# Reading the interface between a minibinder and a GCN5-related N-acetyltransferase

The starting design is a 92-residue minibinder that rests its first and fourth helices against a mostly helical surface of its target, a GCN5-related N-acetyltransferase from Coriobacteriales.

Target sequence: MPQATSGVIHRPFEDADFDAVVDICVRIWCTGVEGVYDRMIFGRVMTAGALRRSQIATVATKDGVVVGACFGGLSQGGSSTTNEVWSVRFDELMTIARKRAKIGGIEVEETLFSRLRMYTTADVFISFGYTNAESEVNLLVVDPRHMHEGIGTRLFEDMVLALCSEDAHGCFVVLREDYDLEFFEHRGLSCIQRKGGASGDTGDRVIYLYGRRL

Starting design: SPLDRILNIIKLLETFFGFDARPLQKEVAKVFEAVRKGEVDADQAYERAVKQLKESLKAAGLEDRERRLKAGMDILADVVEYMFHIKKQEEQ

Computed backbone of the complex, before any changes:
């Protein structure tokens, strides 16, 4: 039984949580995007992109406020299983993001292409069919104002339990070098693949694929 | 299926770049069949896929977007690598 952190309640993600999760993602992931408006557009794309790839979605709340989220799911038939509702919403958000990318310049484009590269890396890895490819964690975020309270660890451990209950024997996550790699290492994941950032369109940022047995 | 997986990866280019990916999906499917039949090597498969990517970007008025081309080329290289992995598996 997962233990509740003091005053923190973990529950399934609901559509009403979307904007709150977006706010957290913007604080953590949108550092290369100029302007608050453009950061919100890309935060929505990133959040919906993770939801479209996920069948298990949880949030952590404190005093009724979302302070963390974890999305993940099974890889089925050599591909990530798509959430159809969020796939439609993701496509709509991507139309908006592409329009703003034309105005926002090179940093906006680089952010979008970094996400494309991460999704294709995941999909190629899934297609090889290794045990660690049987499930994926697509998003794990904690509001920076609530870090060091064990929220991220609990979100990840609950995801692992859920994936195990669905008969997954391994999981993976795609990370960039500017992500918190140590968090995942402490959760027992190790680097399976390192993909250099030789392309100018994705910058020089390294993409890591971390995984573990479950 | 492996072909469906490849076509879904190409569809992501449409989603992110905003061009019609159907001609590229069609050419990549033909390239995959040629790979399975042993008719092309990795360099030839890549060159065919990149040629069609360039044509698709030009059709969308995006031929001057060097970053889109380079990102697409990287992804097509990964797709070609996967094609040859599948060919090897099928020969076992």

On binder helix 1, Phe16 and Phe17 meet a hydrophobic patch around target Leu112, Phe113 and Leu116. On helix 4, Ile75 touches target Leu116 and Thr120, while Tyr82 lies against target Ser127 and Phe128. Binder Arg65, Arg67 and Arg68 form salt bridges with target Glu109 or Glu110.

Every structure here, like every gain, loss or neutral result, is computed rather than measured. Each trial mutates the template, meaning the best binder so far, and is compared with it.

## Trial 1: Leu12Tyr/Asp74Tyr

Does Leu12Tyr/Asp74Tyr make this binder stickier to the target?

Prediction: No, about equally sticky. Binder Leu12 and Asp74 only graze the target. Tyr12 reaches farther, hydrogen-bonding to target Arg52, Arg53 and Asp123, and Tyr74 does the same with target Asp204. The cost of stripping water from these polar groups may offset the new bonds. The starting design remains the template.

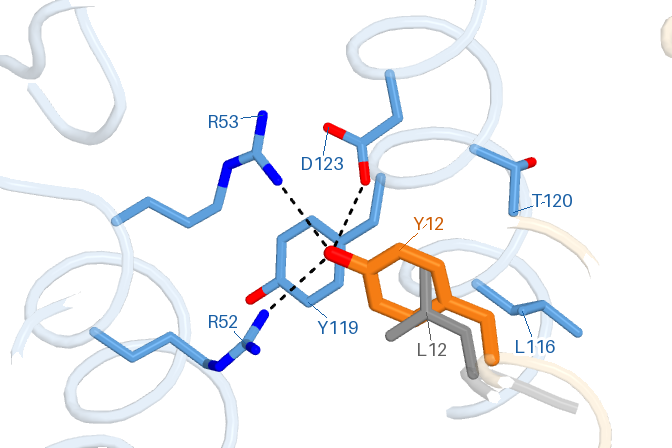
Leu12Tyr beside target Arg52, Arg53, Tyr119 and Asp123, with the old side chain gray, the new one orange and target residues blue. The close-ups each come from a single predicted structure, whose polar contacts are dashed; only those that persist from model to model count as bonds in the text.

## Trial 2: Ile75Val

Is the Ile75Val variant a weaker or stronger partner for the target?

Prediction: Much stronger, it appears. Valine keeps isoleucine's contacts with target Leu116 and Thr120 while being a carbon smaller. On binder helix 1, Leu12 now meets target Tyr119 and Leu13 meets target Leu116, which suggests that less bulk on helix 4 lets both helices settle more comfortably. This variant becomes the template.

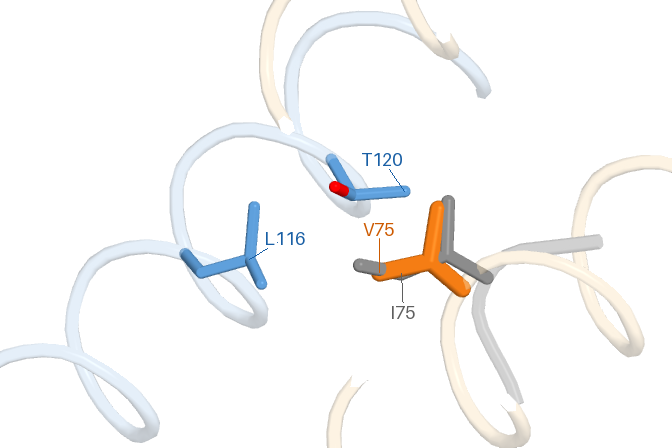
Ile75Val with target Leu116 and Thr120.

## Trial 3: Leu12Phe/Phe16Val

Is it true that Leu12Phe/Phe16Val would leave binding to the target unaffected?

Prediction: No, binding would drop sharply. Binder Phe16 spans target Met94, Leu112, Arg115, Leu116 and Tyr119, whereas valine reaches only Phe113 and Leu116. The new Phe12 adds contact with target Phe90, Leu116 and Thr120. An underfilled pocket at position 16 is a plausible cause, although the mutations are not separated. Neither is kept.

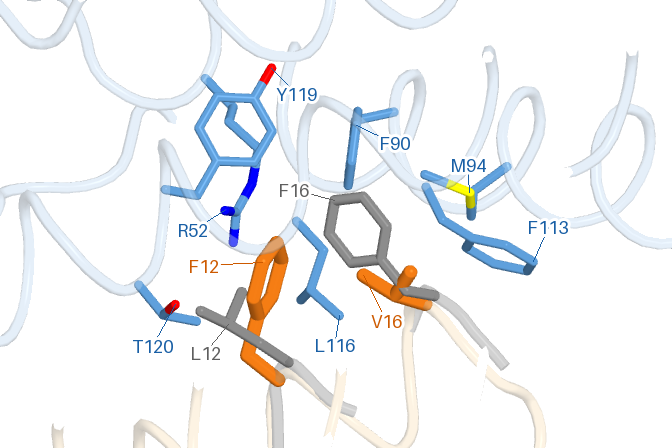
Leu12Phe/Phe16Val among target Phe90, Met94, Phe113, Leu116 and Tyr119.

## Trial 4: Ile9Trp/Lys70Arg

What does Ile9Trp/Lys70Arg do to the interaction with the target?

Prediction: It loosens the interaction greatly. Binder Trp9 retains isoleucine's contacts with target Asp123 and Val124 and extends to Ser127, while binder Arg70 preserves the salt bridge to target Asp201. Binder Leu12 loses target Tyr119, so the bulky indole may be displacing helix 1, but either mutation could contribute. The template stands.

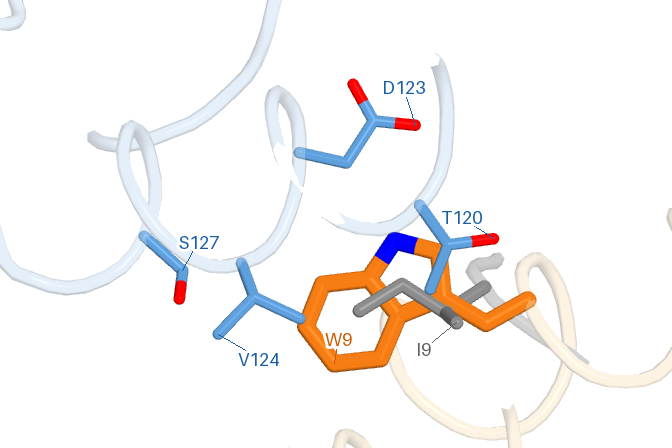
Ile9Trp near target Thr120, Asp123, Val124 and Ser127.

## Trial 5: Phe17Ile

What is the net effect on binding when the template acquires Phe17Ile?

Prediction: A net loss in binding. Binder Phe17 lies against target Phe113 and Leu116, and isoleucine keeps only the Leu116 contact. A flat aromatic ring probably fits this hydrophobic surface better than a shorter, branched side chain. The template keeps Phe17.

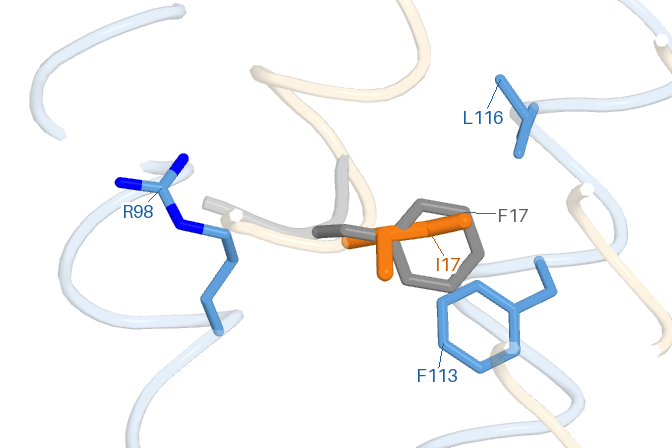
Phe17Ile with target Arg98, Phe113 and Leu116.

## Trial 6: Arg5Asn

Does Arg5Asn make this binder stickier to the target?

Prediction: No, about as sticky as before. Near the start of helix 1, Arg5 hydrogen-bonds to the backbone of target Ser127. Asparagine still touches that serine but bonds instead to target Ser79 and the backbone of Gly78. One polar arrangement seems to serve as well as the other, and the template is unchanged.

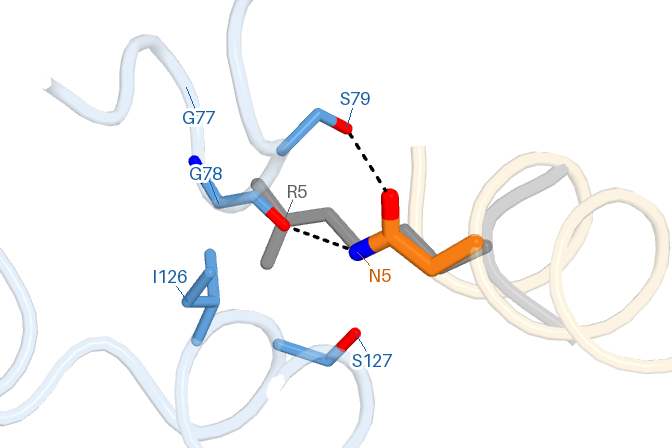
Arg5Asn beside target Gly78, Ser79 and Ser127.

## Trial 7: Leu12Tyr/Thr15Gln

Is the Leu12Tyr/Thr15Gln variant a weaker or stronger partner for the target?

Prediction: Far weaker, it appears. Binder Tyr12 keeps leucine's contact with target Tyr119 and adds hydrogen bonds to target Arg52 and Asp123. Binder Gln15 retains the backbone bond to target Arg98 but trades threonine's contact with target Met94 for a hydrogen bond to Asp91.

Because Leu12Tyr belongs to a neutral pair in trial 1, suspicion falls on the lost packing at position 15. That comparison involves a different template and partner mutation, so it is not decisive. The pair is dropped.

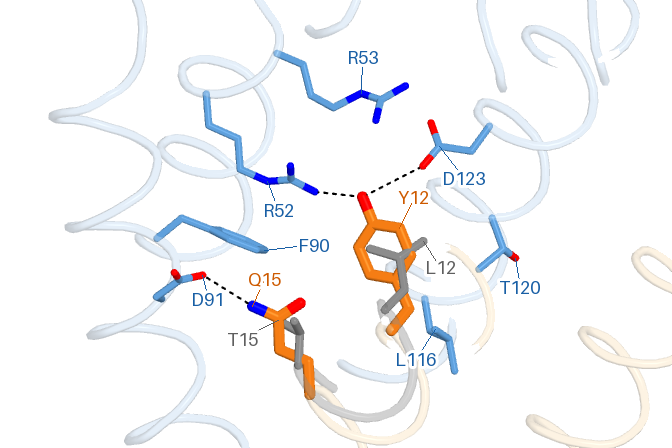
Leu12Tyr/Thr15Gln with target Arg52, Asp91, Leu116 and Asp123.

## Trial 8: Arg5Asn/Arg68Ala

Is it true that Arg5Asn/Arg68Ala would leave binding unaffected?

Prediction: Yes, essentially unaffected. Binder Asn5 touches target Ser127 without arginine's hydrogen bond. On helix 4, Ala68 gives up the salt bridge to target Glu109 and most of the contact with target Phe113. Salt bridges open to water often contribute little, which may explain the tolerance. The template stays the same.

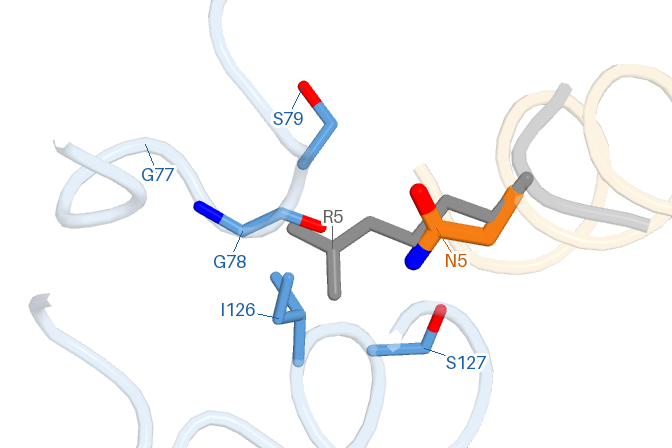
Arg5Asn near target Gly77, Gly78, Ile126 and Ser127.

## Trial 9: Arg5Asn/Tyr82Leu

What does Arg5Asn/Tyr82Leu do to the interaction with the target?

Prediction: It tightens the interaction. Binder Leu82 meets target Ser127 and Phe128, just as tyrosine does, and Asn5 bonds to the backbone of target Gly78 in place of Ser127. Since Arg5Asn alone is neutral on this template, Tyr82Leu is the likelier source of the gain. A compact aliphatic side chain may fit better here, though its unchanged partners do not reveal why. Both mutations join Ile75Val in the template.

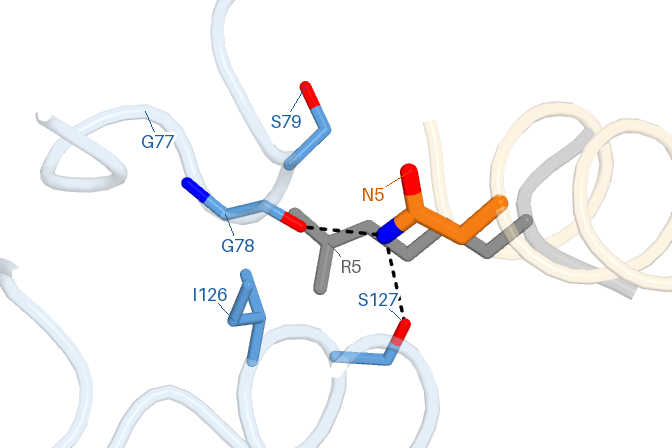
Arg5Asn alongside target Gly78, Ser79 and Ser127.

## Trial 10: Phe17Pro

What is the net effect on binding when the template is altered to give Phe17Pro?

Prediction: A large net loss. The ring's contacts with target Phe113 and Leu116 disappear, and proline merely brushes target Lys102 and Glu109. The binder shifts position, and its Ile9 loses target Asp123 and Val124. Proline restricts the backbone and lacks an amide hydrogen, so it may distort helix 1 as well as remove packing. It is not carried forward.

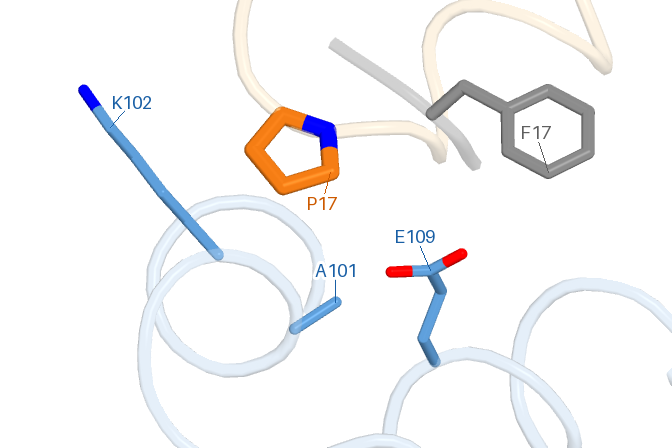
Phe17Pro near target Ala101, Lys102 and Glu109, with the old binder superimposed on the new pose.

## Trial 11: Ile10Val/Arg68Ala

Does Ile10Val/Arg68Ala make this binder stickier to the target?

Prediction: No, about equally sticky. Binder position 10 makes no lasting contact with the target as either residue. Ala68 loses arginine's contacts with target Glu109 and Phe113, again suggesting that they are dispensable. The template is retained.

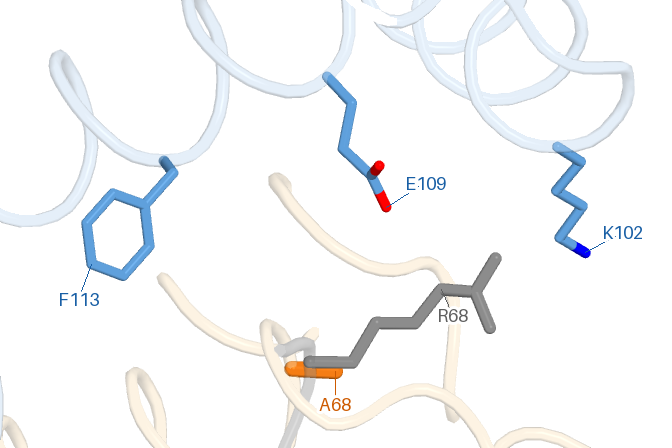
Arg68Ala with target Lys102, Glu109 and Phe113.

## Trial 12: Phe16Leu/Arg67His

Is the Phe16Leu/Arg67His variant a weaker or stronger partner for the target?

Prediction: Weaker, it appears. Binder Leu16 keeps target Met94, Leu112 and Leu116 and gains Phe113, but no longer reaches Phe90, Arg115 or Tyr119. Binder His67 exchanges salt bridges to target Glu110 and Asp204 for a hydrogen bond to Glu109. Poorer pocket filling, lost charge pairing or both could be responsible. Neither mutation is adopted.

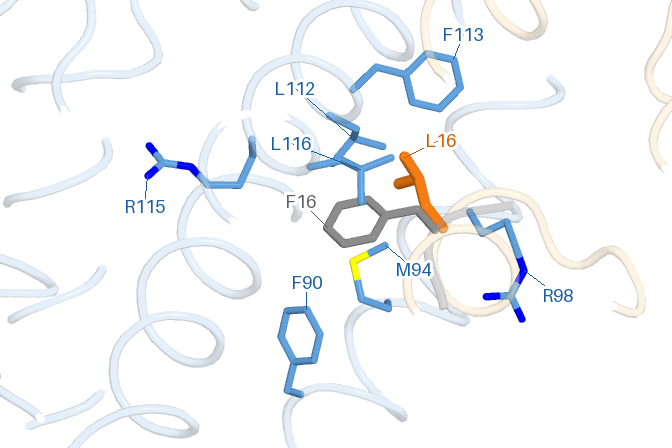
Phe16Leu among target Phe90, Met94, Leu112, Phe113, Arg115 and Leu116.

## Trial 13: Ile10Val

Is it true that Ile10Val would leave binding to the target unaffected?

Prediction: Yes, essentially unaffected. Neither isoleucine nor valine at this helix 1 position engages the target consistently, so the small trim presumably leaves the binding surface intact. The template keeps Ile10.

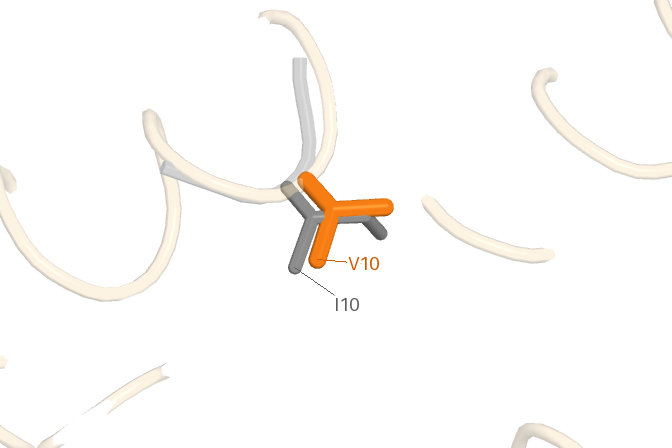
Ile10Val, with no target residue near enough to be drawn.

## Trial 14: Phe17Leu/Leu82Phe

What does Phe17Leu/Leu82Phe do to the interaction with the target?

Prediction: It loosens the interaction. Binder Leu17 still touches target Phe113 and Leu116, and binder Phe82 adds target Val124 to the existing contacts with Ser127 and Phe128. The contacts alone do not explain the loss. Earlier trials suggest that a ring suits position 17 and a smaller side chain suits position 82, but this pair cannot apportion the effect. The template is unchanged.

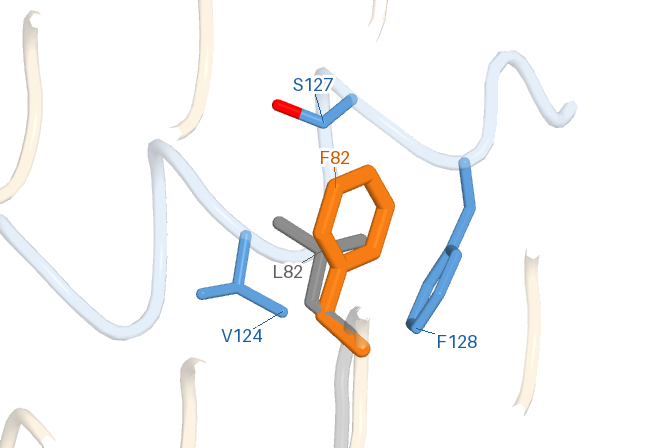
Leu82Phe beside target Val124, Ser127 and Phe128.

## Trial 15: Arg68Ala

What is the net effect on binding when the template receives Arg68Ala alone?

Prediction: Essentially no net effect. Alanine again abandons target Glu109 and Phe113, this time with no second mutation that could mask a cost. Binder Phe17 and Arg67 also lose touch with target Phe113, so that contact alone probably does not explain the preference for Phe17. Arg68 stays in the template.

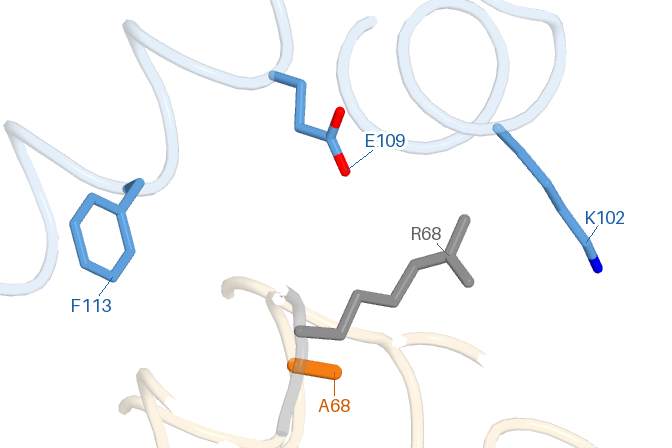
Arg68Ala near target Lys102, Glu109 and Phe113.

## The best design overall

The variant from trial 9, Arg5Asn/Ile75Val/Tyr82Leu relative to the start, ranks best and is predicted to bind far more strongly than the starting design.

Final design: SPLDNILNIIKLLETFFGFDARPLQKEVAKVFEAVRKGEVDADQAYERAVKQLKESLKAAGLEDRERRLKAGMDVLADVVELMFHIKKQEEQ

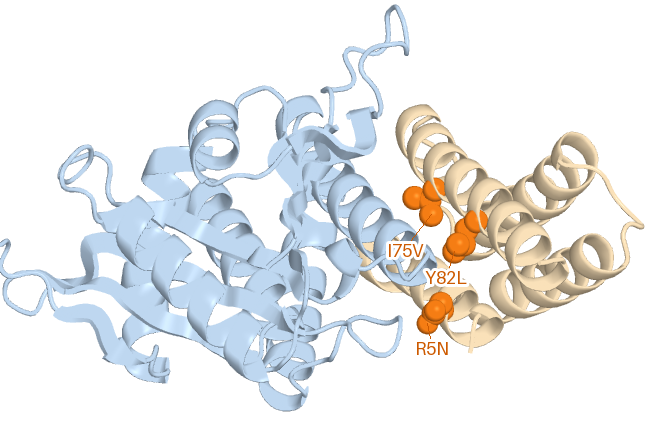
The whole final complex, with the target pale blue, the binder pale orange and the side chains that differ from the start as orange spheres.

## What this target wants from a binder

The predictions favor hydrophobic side chains of well-matched size along the target surface from Leu112 to Phe128. On binder helix 1, they favor phenylalanine at positions 16 and 17: every variant that replaces either fares worse, although position 16 is only changed in pairs. On helix 4, they favor compact aliphatic residues, most clearly Val75 against target Leu116 and Thr120, and probably Leu82 against target Ser127 and Phe128.

On the less certain evidence of paired mutations, they also favor keeping binder Ile9 beside target Val124, binder Thr15 beside target Met94, and binder Arg67 near target Glu110 and Asp204. There is more freedom at binder positions 5 (arginine or asparagine), 10 (isoleucine or valine) and 68 (arginine or alanine).

The predictions argue against proline at position 17, smaller replacements for either phenylalanine, and probably bulky rings at positions 9 and 82. Extra hydrogen bonds or contacts do not by themselves raise predicted affinity, which seems to depend more on how well each side chain fits.